Client: What is the target, and where does the binder sit?

Consultant: It is a DUF4325 domain-containing protein from an unclassified Pseudoalteromonas, possibly just one domain of it. The site spans helices and loops, mixing exposed aromatic rings with charged side chains. All structures and outcomes here come from computation, not from an assay.

Client: The target sequence is: MIKLNLKDFSKSPFGRYKSDSKYSAEVFRDTILIPALLSNEHVELDLNGLDVELGSSFLEETFGGLVRSNKFSSTELTTRLTLVSDDSYDVKRIEKYITNASKSHQGFAAKMNR

The starting design, an 83-residue minibinder, is: GKEELMKELKEKFEYVQELKEEKKKIRKKYKEEGELTEEEEEAAEKYYSAADELFAVLVKIVRKYGDGATDDDVNEALKKLVN

This is the structural model for those sequences.
Amino acid sequence: MIKLNLKDFSKSPFGRYKSDSKYSAEVFRDTILIPALLSNEHVELDLNGLDVELGSSFLEETFGGLVRSNKFSSTELTTRLTLVSDDSYDVKRIEKYITNASKSHQGFAAKMNR
Amino acid sequence: GKEELMKELKEKFEYVQELKEEKKKIRKKYKEEGELTEEEEEAAEKYYSAADELFAVLVKIVRKYGDGATDDDVNEALKKLVN
Repeated sequence: MIKLNLKDFSKSPFGRYKSDSKYSAEVFRDTILIPALLSNEHVELDLNGLDVELGSSFLEETFGGLVRSNKFSSTELTTRLTLVSDDSYDVKRIEKYITNASKSHQGFAAKMNR
Repeated sequence: GKEELMKELKEKFEYVQELKEEKKKIRKKYKEEGELTEEEEEAAEKYYSAADELFAVLVKIVRKYGDGATDDDVNEALKKLVN
């Protein structure tokens, strides 16, 4: 199990793609979150300590993008990724983005080996 | 131009402020009750989408008109805008 703190990546993460910012969702997801999930059975991600509220583009691309990467299923993420936050609403937002990405992704006839 | 982007920044900031109080009520309700209607979820998401657009405009301004601005300078500006 590994513990990650989003604030160590950025206290003000913003944007969807690396062209938006080096503190964007794509950068965090691809350079930190996905590698951690690939190297560890369980990842704990702490969302506390930021200077800004988490934006929809950042959250949707980070967590919906995990599903769209075809490396993790939404069911798998419920047991392998634990979100730590003092704000239960942010956890709800993230869970919804993962669920929504899973629904959209199933329309691609995704024949995934787990 | 710069003046047009600054006008857009102001307009988007004002719109975000219009949505802020309902978003606060919705977040408070969820924390206390654990449930939201679909309409409440959509209303809160409207705030976050508006905030994304505001931040995108700020990033454009800092990068285009901030001589030598780094990604760290952009993040500092975003922090000041919301705080």

The first round puts valine in place of Leu36, a binder loop residue resting against target Tyr89. Is affinity predicted to be enhanced?

Consultant: No, greatly diminished, and the starting design stays. The variant has no reliable modelled position, so I can only suggest that valine is too short to cover the tyrosine.

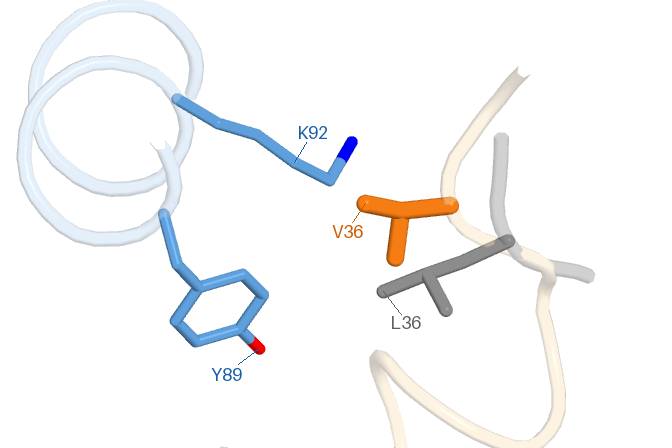
Valine in place of Leu36, overlaid on the earlier pose near target Tyr89 and Lys92, with the old side chain gray, the new one orange and target residues blue. These views use one predicted model apiece and draw its polar contacts as dashes; only those that persist from model to model count as bonds in the text.

Client: Take valine in place of Asn83, the binder's terminal residue, which hydrogen-bonds to the backbone of target Asp51. Is that a stronger binder in the model?

Consultant: No, it is predicted to bind about as well, and isn't kept. Valine makes no lasting contact, suggesting that this bond matters little.

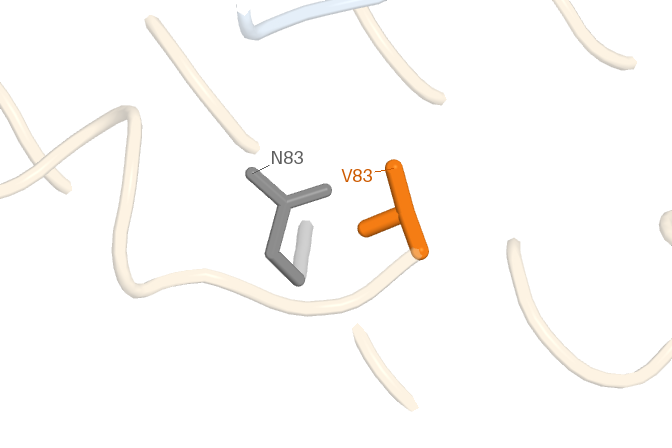
Valine in place of Asn83, with the old binder overlaid on the new pose and no target residue close enough to draw.

Client: Lys23, in the binder's first helix, forms a salt bridge with target Glu53. Would alanine in place of Lys23 strengthen the predicted grip?

Consultant: No, computed binding stays roughly where it was, so we keep lysine. The bridge disappears, but binder Tyr47 now hydrogen-bonds to Glu53, perhaps compensating.

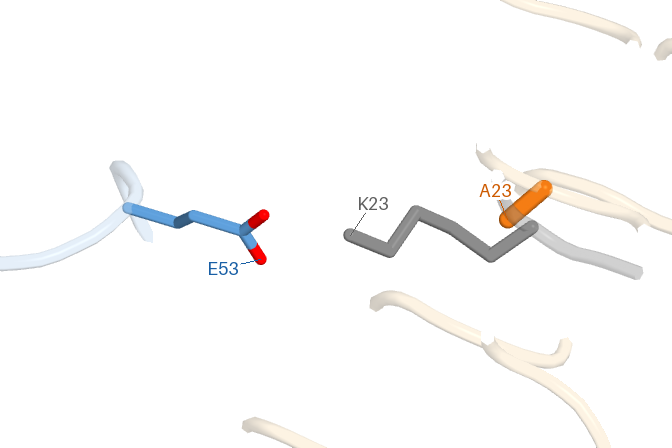
Alanine in place of Lys23, near target Glu53.

Client: Does histidine in place of Tyr47, a second-helix residue that only grazes target Glu53, enhance predicted affinity?

Consultant: Yes, it is enhanced, making this the best design so far. Histidine has no persistent target contact, so the contacts don't explain the gain.

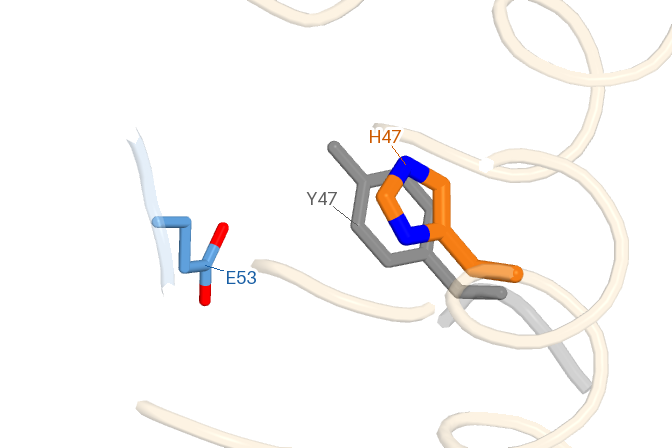
Histidine in place of Tyr47, near target Glu53.

Client: With His47 present, Lys23 both lies against target Glu53 and pairs with its charge. Does alanine in place of Lys23 now give a stronger predicted binder?

Consultant: No, a weaker one, and lysine stays. Binder His47 hydrogen-bonds to Glu53, but may substitute less well than tyrosine did. A substitution's computed cost can depend on its neighbours.

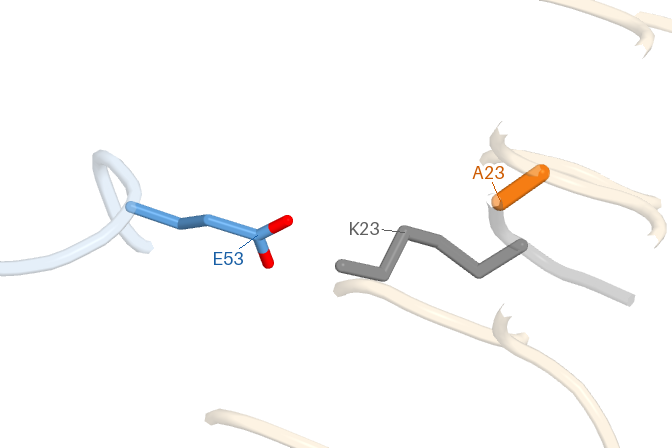
Alanine in place of Lys23 in the His47 design, near target Glu53.

Client: Asp71, in the third helix, touches target Ser21, Lys22 and Tyr23 and hydrogen-bonds to the Lys22 backbone. Would glutamate in place of Asp71 tighten the modelled grip?

Consultant: No, predicted binding hardly moves, and aspartate remains. Glutamate loses the bond and Ser21 but still meets Lys22 and Tyr23, which apparently suffices.

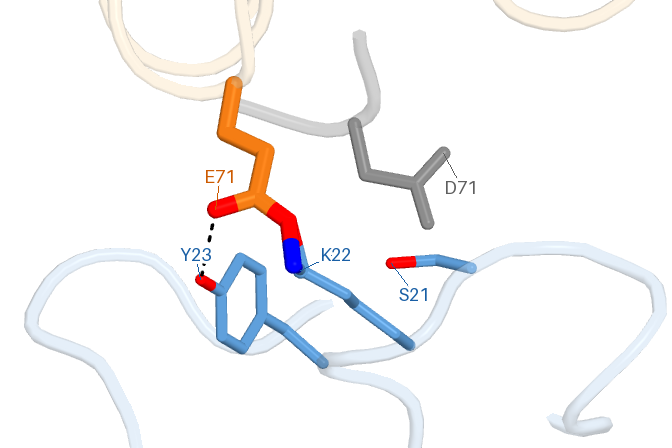
Glutamate in place of Asp71, near target Ser21, Lys22 and Tyr23.

Client: This round combines valine in place of Phe55 and isoleucine in place of Leu78. Both original residues contact target Phe14, and Phe55 also meets Gly15. Is computed affinity enhanced?

Consultant: No, it is sharply diminished, and neither is kept. Both replacements still touch Phe14, but the Gly15 contact goes. These beta-branched side chains may enclose the ring poorly and suit helices less, though I can't separate their effects.

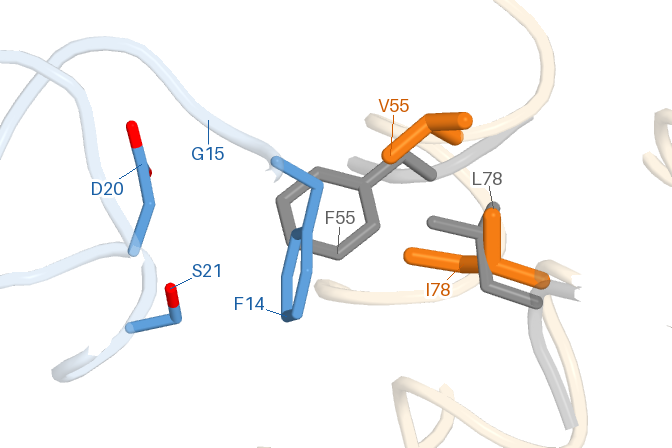
Valine in place of Phe55 and isoleucine in place of Leu78, near target Phe14, Gly15, Asp20 and Ser21.

Client: Second-helix Asp52 hydrogen-bonds to both the backbone and side chain of target Ser57. Does methionine in place of Asp52 make a stronger predicted binder?

Consultant: No, a far weaker one, which is dropped. Its placement on the target is uncertain, but methionine probably cannot replace the carboxylate's hydrogen bonds.

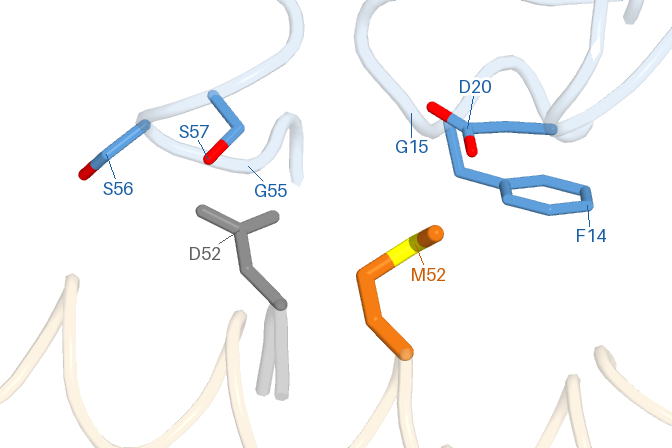
Methionine in place of Asp52, near target Phe14, Gly55, Ser56 and Ser57.

Client: First-helix Arg27 forms salt bridges with target Glu53, Asp87 and Asp90, leans on Tyr89 and lies near the similarly charged Arg93. Would alanine in place of Arg27 strengthen the computed grip?

Consultant: No, it weakens the predicted grip severely, so arginine stays. Alanine merely brushes Asp87 and Tyr89. Binder Lys20 picks up Glu53 and Lys23 switches to Asp87, but they seemingly cannot replace one arginine spanning this acidic cluster.

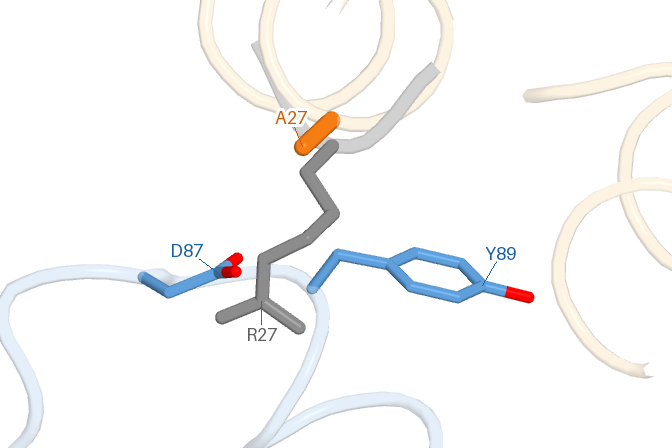
Alanine in place of Arg27, with the old binder overlaid on the new pose, near target Asp87 and Tyr89.

Client: Consider lysine in place of Arg27, at that same cluster, with phenylalanine in place of Tyr48, which hydrogen-bonds to target Glu53 and touches Arg93. Is modelled affinity enhanced?

Consultant: No, diminished, so both are set aside. Lysine keeps target Glu53, Asp87 and Tyr89 but misses Asp90. Phenylalanine leaves Glu53 and lies against Tyr89 and Arg93. Either lost polar interaction could contribute.

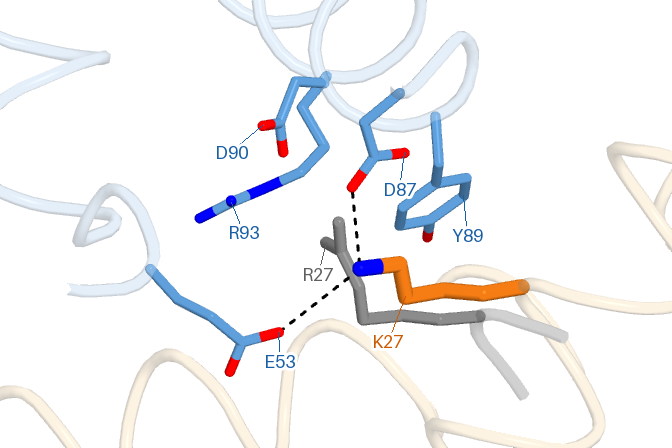
Lysine in place of Arg27, near target Glu53, Asp87, Tyr89, Asp90 and Arg93.

Client: Third-helix Asn75 sits against target Ser12 and hydrogen-bonds to its backbone. With serine in place of Asn75, is the binder predicted to be stronger?

Consultant: No, much weaker, and asparagine stays. Serine keeps the bond but loses the packing, while binder Lys23 and Arg27 loosen against target Glu53. Shorter reach may matter, though these contacts hardly explain so large a drop.

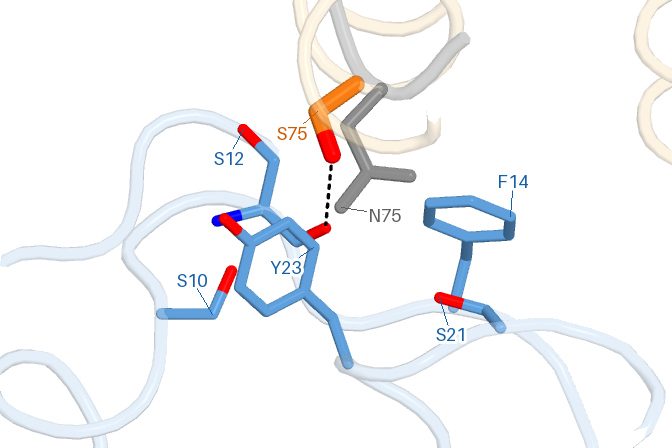
Serine in place of Asn75, near target Ser10, Ser12, Phe14 and Tyr23.

Client: Try glycine in place of Ala51 with tyrosine in place of Lys79. The alanine skims target Phe14, while the lysine contacts target Val52 and forms a salt bridge with Asp51. Would the predicted grip strengthen?

Consultant: No, it weakens greatly, and neither carries forward. Glycine has no stable contact, and tyrosine touches only Asp51. Glycine might destabilize the second helix, or the ring might fit badly, and this pairing cannot tell us which.

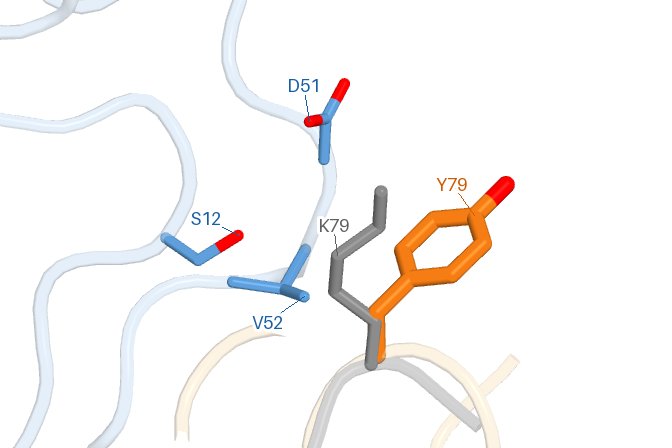
Tyrosine in place of Lys79, near target Ser12, Asp51 and Val52.

Client: Does phenylalanine in place of Tyr48 alone, removing the hydroxyl bonded to target Glu53, enhance computed affinity?

Consultant: No, it is diminished, so tyrosine stays. The ring still contacts target Glu53 and Arg93 and adds Tyr89, so the hydroxyl probably matters. This substitution could account for the earlier loss alongside lysine at binder position 27.

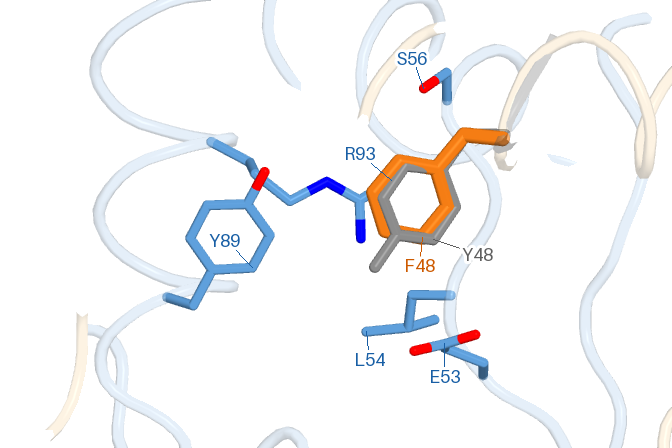
Phenylalanine in place of Tyr48, near target Glu53, Tyr89 and Arg93.

Client: First-helix Tyr30 lies across target Ser88, Tyr89 and Lys92. Does isoleucine in place of Tyr30 give a stronger modelled binder?

Consultant: No, a much weaker one, which is discarded. Isoleucine no longer reaches Ser88, and the salt bridges from binder Arg27 to Glu53 and binder Lys31 to Asp87 vanish. The broad ring may seat this whole helix.

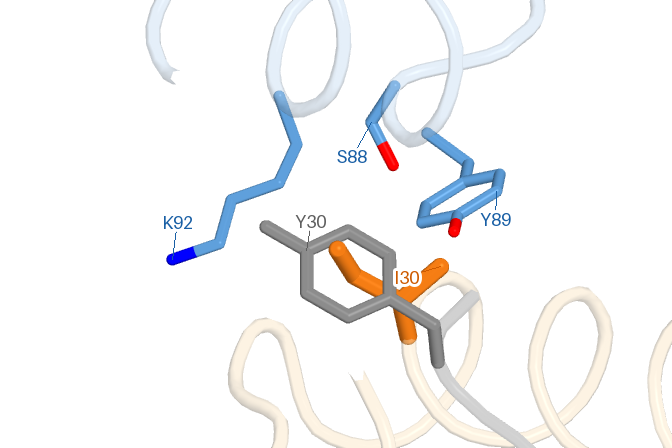
Isoleucine in place of Tyr30, near target Ser88, Tyr89 and Lys92.

Client: Would valine in place of Lys79, which touches target Val52 and pairs with Asp51, strengthen the predicted grip?

Consultant: Yes, it strengthens computed binding and joins His47 in the best design so far. Valine touches both residues without the salt bridge, and binder Glu45 gains a bridge to target Arg93. Compact nonpolar packing may be worth more here than an exposed charge pair.

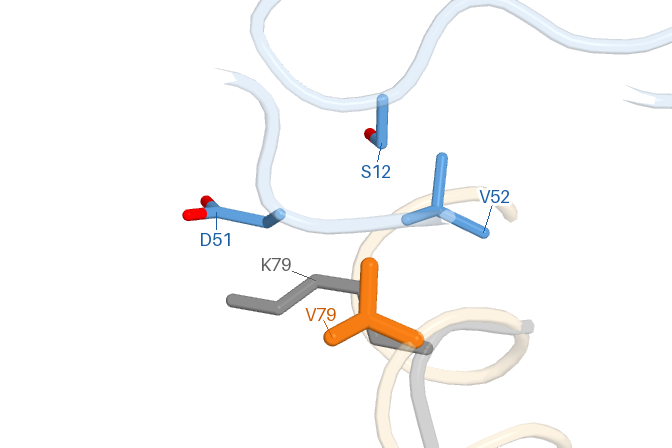
Valine in place of Lys79, near target Ser12, Asp51 and Val52.

Client: Now take leucine in place of Ala51 and phenylalanine in place of Leu78. The alanine only skims target Phe14, while Leu78 rests on it. Is predicted affinity enhanced?

Consultant: Yes, enhanced, and both enter the best design so far. Both new side chains press on Phe14, and Phe78 also reaches target Val52. Binder Asp52 adds a hydrogen bond to the target's Ser56 backbone. Fuller burial of Phe14 is a plausible reason, though neither substitution can be credited alone.

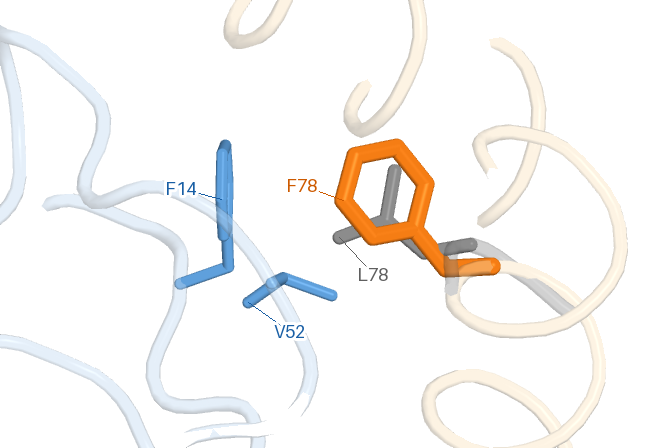
Phenylalanine in place of Leu78, near target Phe14 and Val52.

Client: Asn75 now hydrogen-bonds to both the backbone and side chain of target Ser12. Is glycine in place of Asn75 predicted to make a stronger binder?

Consultant: No, a far weaker one, so asparagine remains. Glycine scarcely meets target Ser12 and Phe14, and binder Leu51 loses its packing on Phe14. Since serine also fared poorly, this position seems to need the amide's reach.

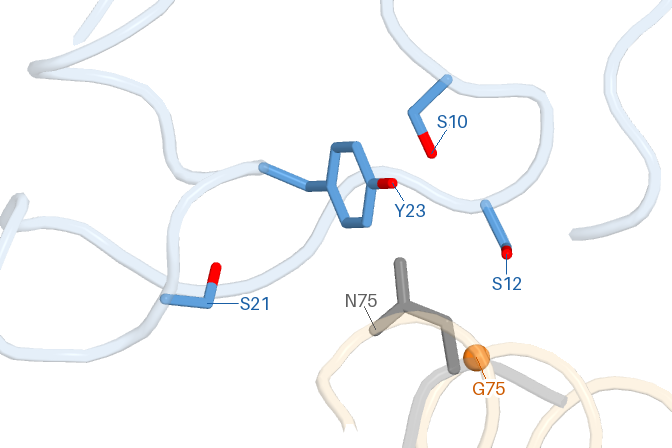
Glycine in place of Asn75, near target Ser10, Ser12, Ser21 and Tyr23.

Client: Which design is best overall?

Consultant: The one carrying His47, Leu51, Phe78 and Val79. It is predicted to bind far better than the start, with a confidently modelled interface.

Its sequence is: GKEELMKELKEKFEYVQELKEEKKKIRKKYKEEGELTEEEEEAAEKHYSALDELFAVLVKIVRKYGDGATDDDVNEAFVKLVN

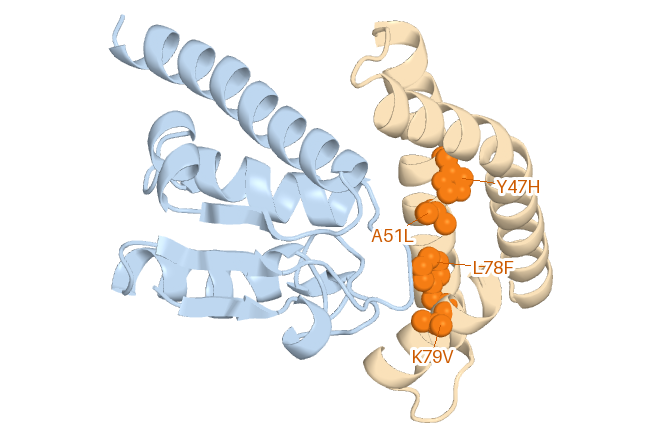
The final complex, with the target pale blue, the binder pale orange and side chains that differ from the start as orange spheres.

Client: So what does this target want from a binder?

Consultant: The predictions favor bulky nonpolar side chains around target Phe14, supplied by binder Leu51, Phe55 and Phe78, with compact Val79 against target Asp51 and Val52. Around target Tyr89, they favor the binder's aromatic Tyr30 and the reach of Leu36.

For polar contacts, they favor binder Arg27 at target Asp87 and Asp90, binder Lys23 and Tyr48 beside Glu53, binder Asp52 at Ser56 and Ser57, and binder Asn75 at Ser12. Histidine is preferred to tyrosine at binder position 47 for unclear reasons, while positions 71 and 83 tolerate the substitutions tried.

What to avoid, going by the predictions, is shortening binder residues 27, 30, 36 or 75, removing the hydroxyl of Tyr48, trading Asp52 for a nonpolar side chain, or thinning the cover over target Phe14.